# Side-chain chemistry at an antibody interface with an ArsR-type protein

A surface rich in small and polar side chains offers little hydrophobic area to bury, and polar groups covered by a binder need new partners in place of water. This is the problem facing an antibody Fv directed at a largely helical site on a bacterial HTH arsR-type domain-containing protein.

Target: MSTRQPASQLLDAGDPVLGEATALLKAMANENRLRILCLLNGTELSVSELNAKLSLSQSALSQHLAILRREGMVTTRRSSQTIYYSLQGEHAKRIIDALAKLYLA

Starting design: VH: EVQLVESGGGLVQPGGSLRLSCAASGFTISNYIIHWVRQAPGKGLEWVAYIFLKIDLTYYADSVKGRFTISADTSKNTAYLQMNSLRAEDTAVYYCARMQFSADSDSTYIDYWGQGTLVTVSS VL: DIQMTQSPSSLSASVGDRVTITCRASQSISDYLAWYQQKPGKAPKLLIYSATSLQSGVPSRFSGSRSGTDFTLTISSLQPEDFATYYCQQDRSTPFTFGQGTKVEIK

Here is the predicted structure of the unmutated complex.
Amino acid sequence: MSTRQPASQLLDAGDPVLGEATALLKAMANENRLRILCLLNGTELSVSELNAKLSLSQSALSQHLAILRREGMVTTRRSSQTIYYSLQGEHAKRIIDALAKLYLA
Amino acid sequence: EVQLVESGGGLVQPGGSLRLSCAASGFTISNYIIHWVRQAPGKGLEWVAYIFLKIDLTYYADSVKGRFTISADTSKNTAYLQMNSLRAEDTAVYYCARMQFSADSDSTYIDYWGQGTLVTVSS
Amino acid sequence: DIQMTQSPSSLSASVGDRVTITCRASQSISDYLAWYQQKPGKAPKLLIYSATSLQSGVPSRFSGSRSGTDFTLTISSLQPEDFATYYCQQDRSTPFTFGQGTKVEIK
């Protein structure tokens, strides 16, 4: 008997798991959102700090942060009048690692 | 059908307070960045503040920081500008404005302005 | 803060003239510049966003261009309804500063 492949396991898990996976991929499927997630890997940054590291307007950055927060990919911590963003969970990090292996190795 | 209507302007003495309202119709205010922009009589435009309720983000111009507070009430679909410690240089027409997001280009731009409300700070 | 230096402060032109108005940013703002038209007693109206994109409903005689930190609004053939004051604004980062304005008067 052969070991089941990851693709078969994913299909067998059914619609709830495929739906969650699709939502994750859709949230990451934007060049600027991918840049934001990479910048937040292993650290936390404010909107102003993210804006300084991106060519994106601060207003468009805020829109992308709202999308990432809604999809559960980033979390926030308030310090005084400043909101700091960081990655939530391991899903974004693991996909970023896979993309790096795919394109850079 | 998108409308922004400012109200609450008037005459106030230096050191006084006013609260401006920006009532929105034709859209849900929490889905947009809302700006306050002012214009002193005979002068140019000056950005004052913005709010993005979705992520609790507010920013202020240095000239008003610590004296003005922007807020919004989603149940009334209204943004507010609380102005304290008013000075003569705060005399202006105050506009609220909606910023649109274009998903096609990841761009933002102000697409609708209110009619403005006049604030006069004078002894 | 990013300063926006707008010139000229005012100009007079005849109907049919080509008019150019410039803004210079004190630092790189990429394409994050908008142009507004304001008529007396009215709220501003968006003309151009992202430096070169024409807003829906704005006549094609209006155009925007960029060279580095220098931005230009051009009216290819001035019409009587173009009597107004024009402002640039950067929206790269807060504070979202405006230029000082350019008053265009029709002769």

All structures and outcomes are model predictions, untested by experiment. H: and L: mark the binder's heavy and light chains, and unprefixed residues belong to the target. Numbering is sequential along each chain. Each trial modifies the parent, the best design so far.

## 1. H:D56S and L:R92H

The prediction for H:D56S with L:R92H is a setback. In the parent, L:R92 hydrogen-bonds to N51 and the backbones of N51, L54 and L56, while H:D56 only grazes R78 and I83. Histidine may lack the reach for this network, but the variant cannot be placed reliably and neither substitution is isolated.

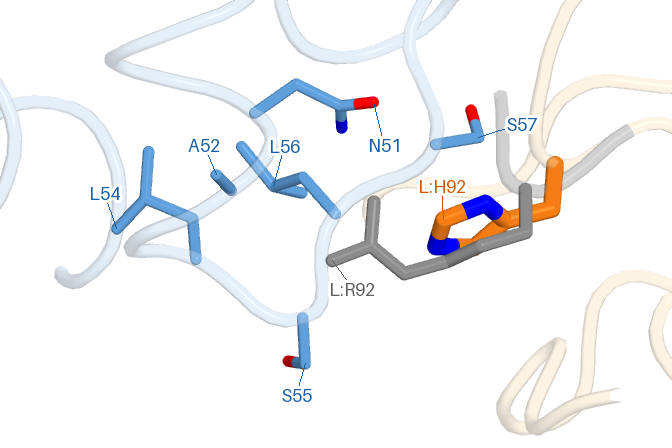
L:R92H beside N51 and L54 to S57, with the old side chain gray, the new one orange and target residues blue. Dashes in these pictures mark polar contacts in a single prediction; the text follows the consensus of the predictions, so the two can differ.

## 2. H:F101L and H:T108Y

Per the model, H:F101L with H:T108Y moves binding downward. The parent's H:F101 rests on A60 and Q63, and H:T108 on S59 and A60. Lost aromatic surface or crowding by tyrosine could be responsible, though no dependable pose distinguishes them.

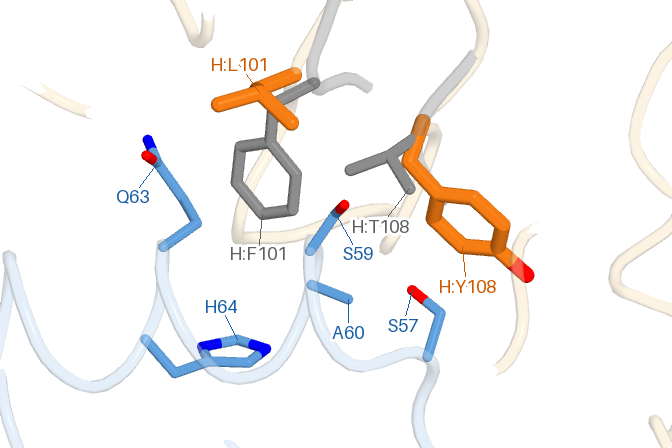
H:F101L and H:T108Y near S59, A60 and Q63.

## 3. L:R92Y

The L:R92Y variant is judged about equivalent to the parent in predicted binding. Tyrosine keeps the bond to the L54 backbone and the main-chain bond with Q58. Its packing along S55, L56 and S57 plausibly offsets the lost hydrogen bonds to N51 and L56. The parent keeps arginine.

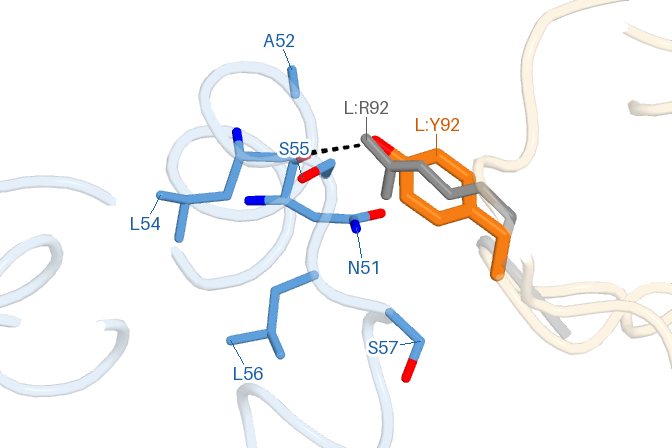
L:R92Y with N51 and the L54 to S57 loop.

## 4. H:D106H and L:R92Y

With H:D106H and L:R92Y, the design is expected to bind far worse. The parent's H:D106 hydrogen-bonds to N32 and H64, and the variant has no reliable pose. Since L:R92Y alone is neutral, the likely cause is exchanging a compact carboxylate for a bulkier ring.

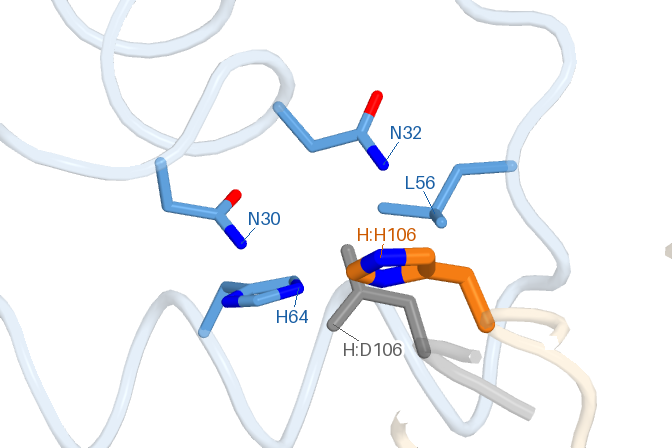
H:D106H laid onto the parent's pose, near N32, L56 and H64.

## 5. L:D91Y

For L:D91Y, the computed result is a large setback. L:D91 only brushes S57 and Q58, so its contacts do not explain the loss. Tyrosine may crowd the interface or disturb the binder's loops, but its placement is uncertain.

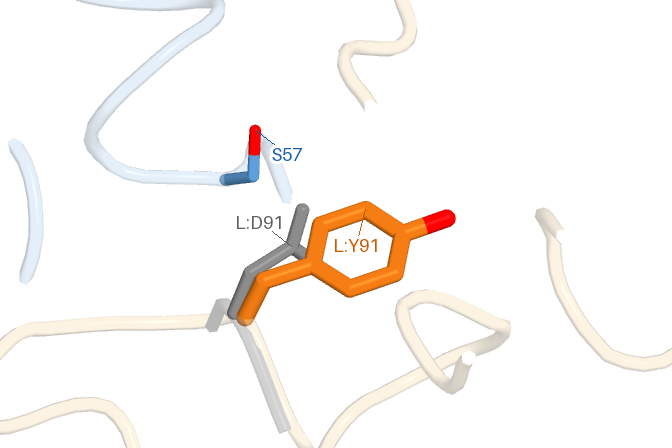
L:D91Y beside S57.

## 6. H:I33Y and H:Y50T

Modelled binding falls after H:I33Y and H:Y50T. H:Y33 retains isoleucine's contact with S59 and adds hydrogen bonds to S62 and the Q58 backbone, while H:T50 gives up tyrosine's marginal contact with Q58 and S62. Elsewhere, L:S93 meets Q58 and H:K54 approaches the like-charged R70. Repulsion or lost support from H:Y50 may outweigh the new bonds.

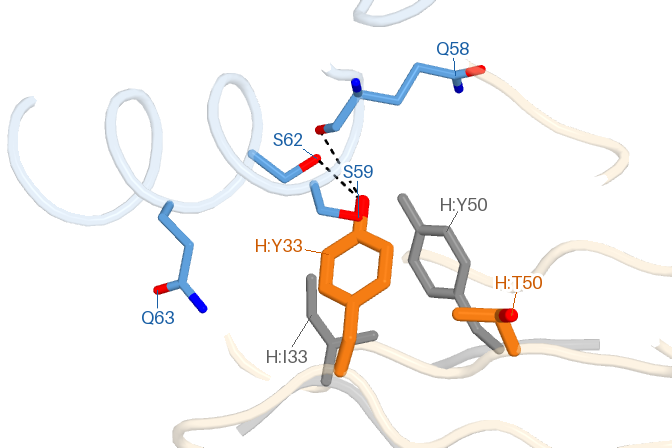
H:I33Y and H:Y50T around Q58, S59 and S62.

## 7. H:F101Y

The model judges the H:F101Y variant a better binder, and it becomes the parent. The ring still lies against A60 and Q63, and now hydrogen-bonds to H64. Adding a hydroxyl while preserving the packing probably explains the gain, which comes despite H:Y59 losing contact with Q58.

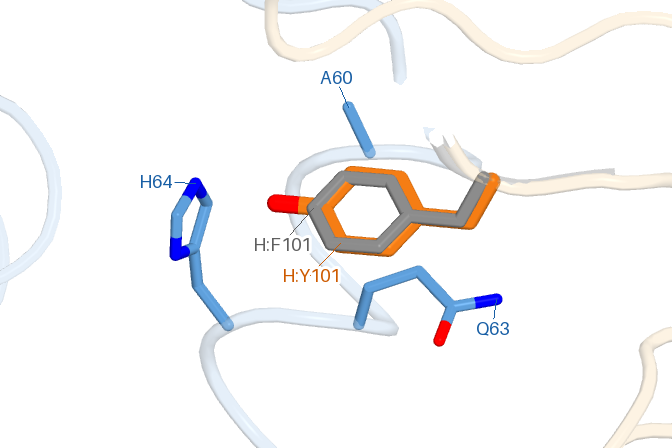
H:F101Y with A60, Q63 and H64.

## 8. H:D106G

As for H:D106G, predicted binding ends up far worse. Glycine removes a side chain that hydrogen-bonds to N32 and H64 and lies against L56 and H64, and it may also loosen the CDR-H3 loop. No trustworthy pose emerges, but the result agrees with trial 4 in suggesting that this aspartate is an anchor.

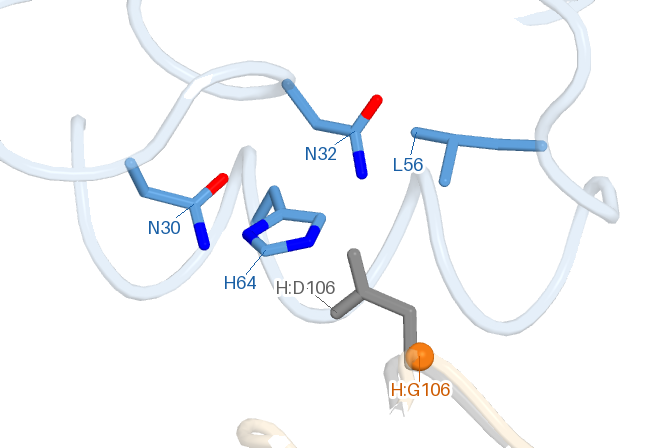
H:D106G near N32, L56 and H64.

## 9. H:L57V

The prediction for H:L57V is a neutral change, and it is not carried forward. The shorter valine loses leucine's packing against V47 and only skims I83. H:D56 gains a salt bridge with R69, so these changes may cancel, or each may matter little.

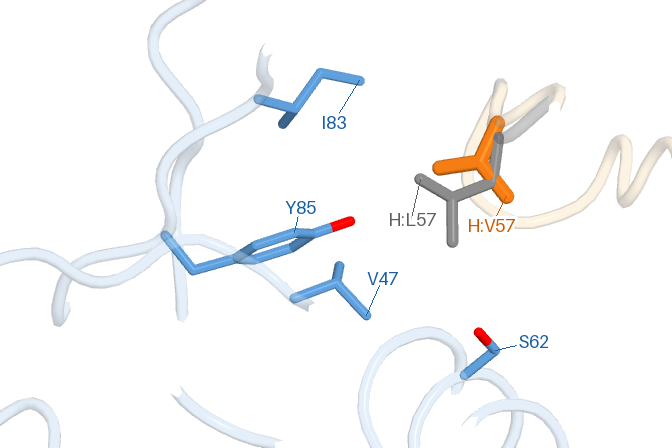
H:L57V among V47, S62, I83 and Y85.

## 10. L:R92K

Per the model, L:R92K moves binding neither up nor down. Lysine preserves the hydrogen bonds to N51, L54 and L56 and the main-chain bond with Q58, and lies against S55 and L56. Another long, flexible donor apparently suits this loop's backbone carbonyls. The parent is unchanged.

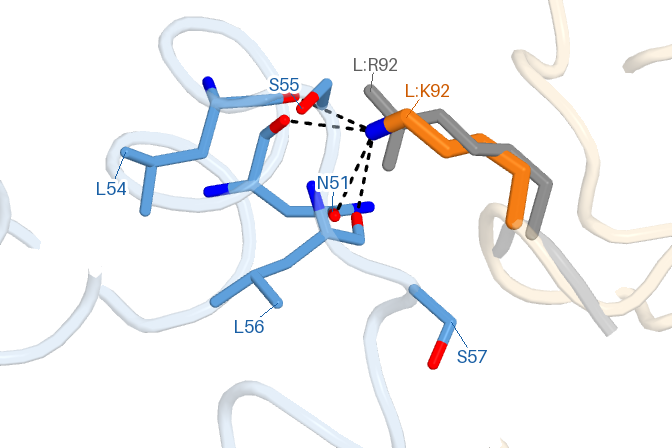
L:R92K beside N51, L54, S55 and L56.

## 11. H:Y101W and L:T94Q

The variant with H:Y101W and L:T94Q is judged better in predicted binding and becomes the parent. Tryptophan gives up the hydrogen bond to H64 but spreads across A60, Q63, H64 and I67. L:Q94 keeps its backbone bond to Q58 while losing threonine's side-chain contacts there. H:Y59 regains its hold on Q58, and H:Y50 bonds to S59. Broader aromatic packing is a plausible cause, although neither substitution is tested alone.

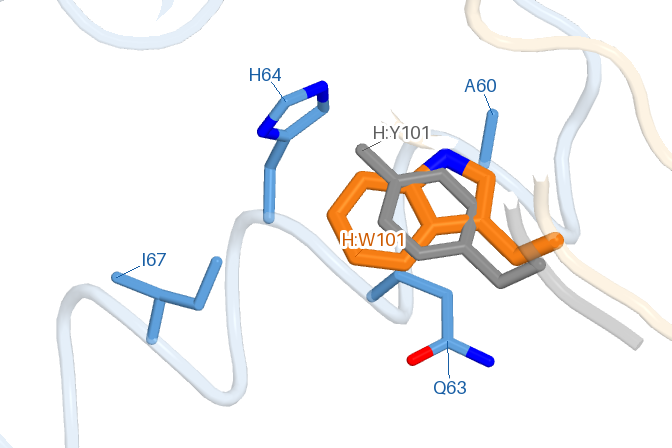
H:Y101W with A60, Q63, H64 and I67.

## 12. H:Y59Q and L:Y32F

With H:Y59Q and L:Y32F, the design is expected to bind far worse. H:Q59 loses tyrosine's packing and hydrogen bond with Q58 and finds no stable replacement. L:F32 still lies along the target loop but lacks the hydroxyl that bonds to the S57 backbone. The bond from H:Y50 to S59 also disappears. Either substitution, or both, could account for the loss.

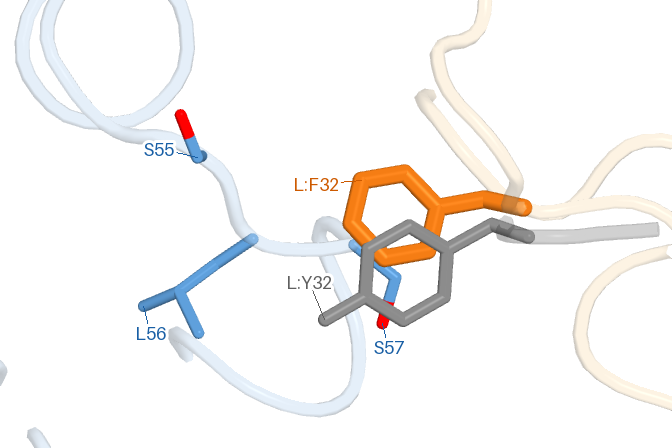
L:Y32F beside S55, L56 and S57.

## 13. H:L57Q

For H:L57Q, the computed result is an improvement, and it is carried forward. In this parent, leucine scarcely reaches V47 and S62, whereas glutamine hydrogen-bonds to S62. H:Y50 loses its bond to S59, and H:D56 gains the salt bridge with R69. That bridge also appears in the neutral trial 9, so pairing an amide with the serine is the likelier explanation.

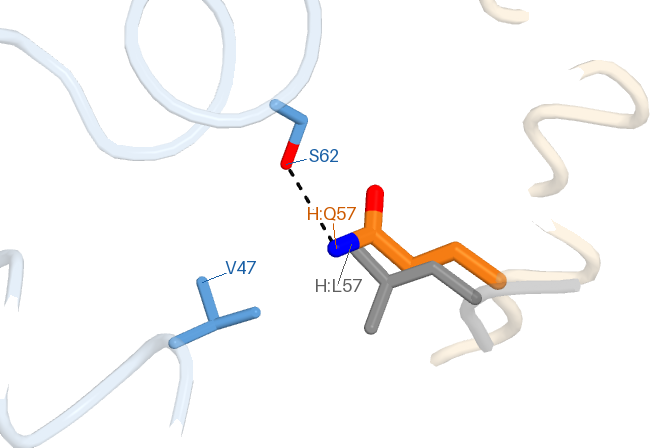
H:L57Q near V47 and S62.

## 14. H:W101A

Modelled binding moves downward after H:W101A, so tryptophan stays. Alanine touches S59 and Q63 and bonds to Q63 through its backbone, but no longer reaches A60, H64 or I67. H:D106 also loses packing against A60 and H64. New contacts from H:A103 and H:T108 apparently cannot replace the large ring.

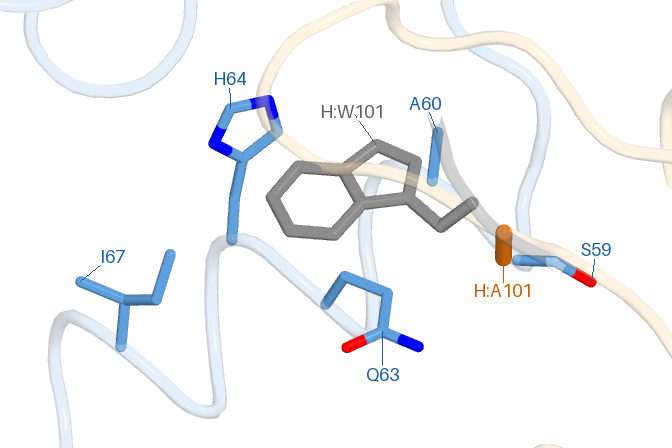
H:W101A with S59, A60, Q63, H64 and I67.

## 15. H:D56N

The H:D56N variant is judged about equivalent in predicted binding, and the parent is retained. Asparagine loses the salt bridge with R69 and only grazes R78 and I83. The charge pair seems to contribute little, perhaps because water competes for both partners.

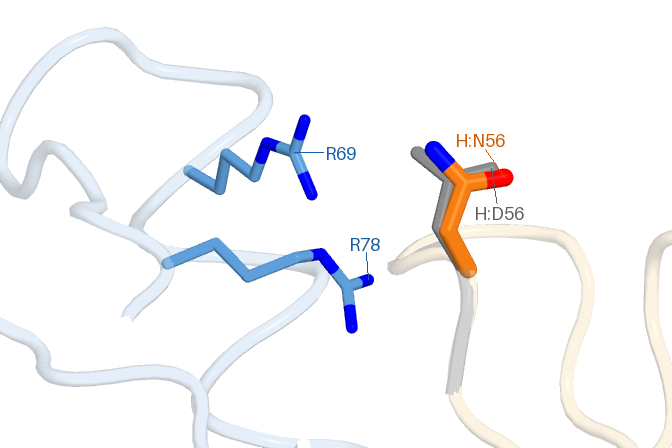
H:D56N near R69 and R78.

## The best design

The best design comes from trial 13 and carries H:L57Q, H:F101W and L:T94Q. It is predicted to bind far better than the starting design, and its interface is modelled with confidence.

Final design: VH: EVQLVESGGGLVQPGGSLRLSCAASGFTISNYIIHWVRQAPGKGLEWVAYIFLKIDQTYYADSVKGRFTISADTSKNTAYLQMNSLRAEDTAVYYCARMQWSADSDSTYIDYWGQGTLVTVSS VL: DIQMTQSPSSLSASVGDRVTITCRASQSISDYLAWYQQKPGKAPKLLIYSATSLQSGVPSRFSGSRSGTDFTLTISSLQPEDFATYYCQQDRSQPFTFGQGTKVEIK

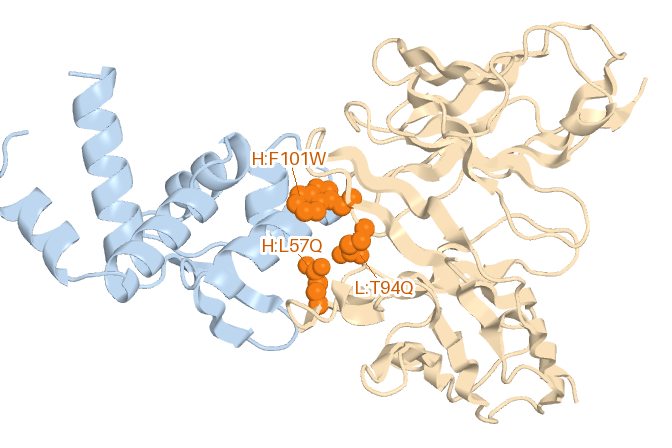
The final complex, with the target pale blue, the binder pale orange and the side chains that differ from the start as orange spheres.

## What this target wants from a binder

The predictions favor a large aromatic residue at H:101, with tryptophan covering A60, Q63, H64 and I67. They favor aspartate at H:106 for N32 and H64, and glutamine at H:57 to reach S62. They also favor keeping the tyrosines at H:59 and L:32, tested only as a pair, which bond to Q58 and the S57 backbone. H:F52 and H:I55 supply packing around S62 and A66, though neither is varied.

There is more latitude at L:92, where arginine, lysine and tyrosine all engage the target loop, and at H:56, where charge appears optional. Both L:92 and L:94 hold Q58 through their backbones.

The predictions disfavor histidine or glycine at H:106, alanine at H:101 and tyrosine at L:91. The pairs H:D56S with L:R92H, H:F101L with H:T108Y, and H:I33Y with H:Y50T also lower predicted binding. Added hydrogen bonds alone do not ensure a gain, and appear most useful when the surrounding packing is largely preserved.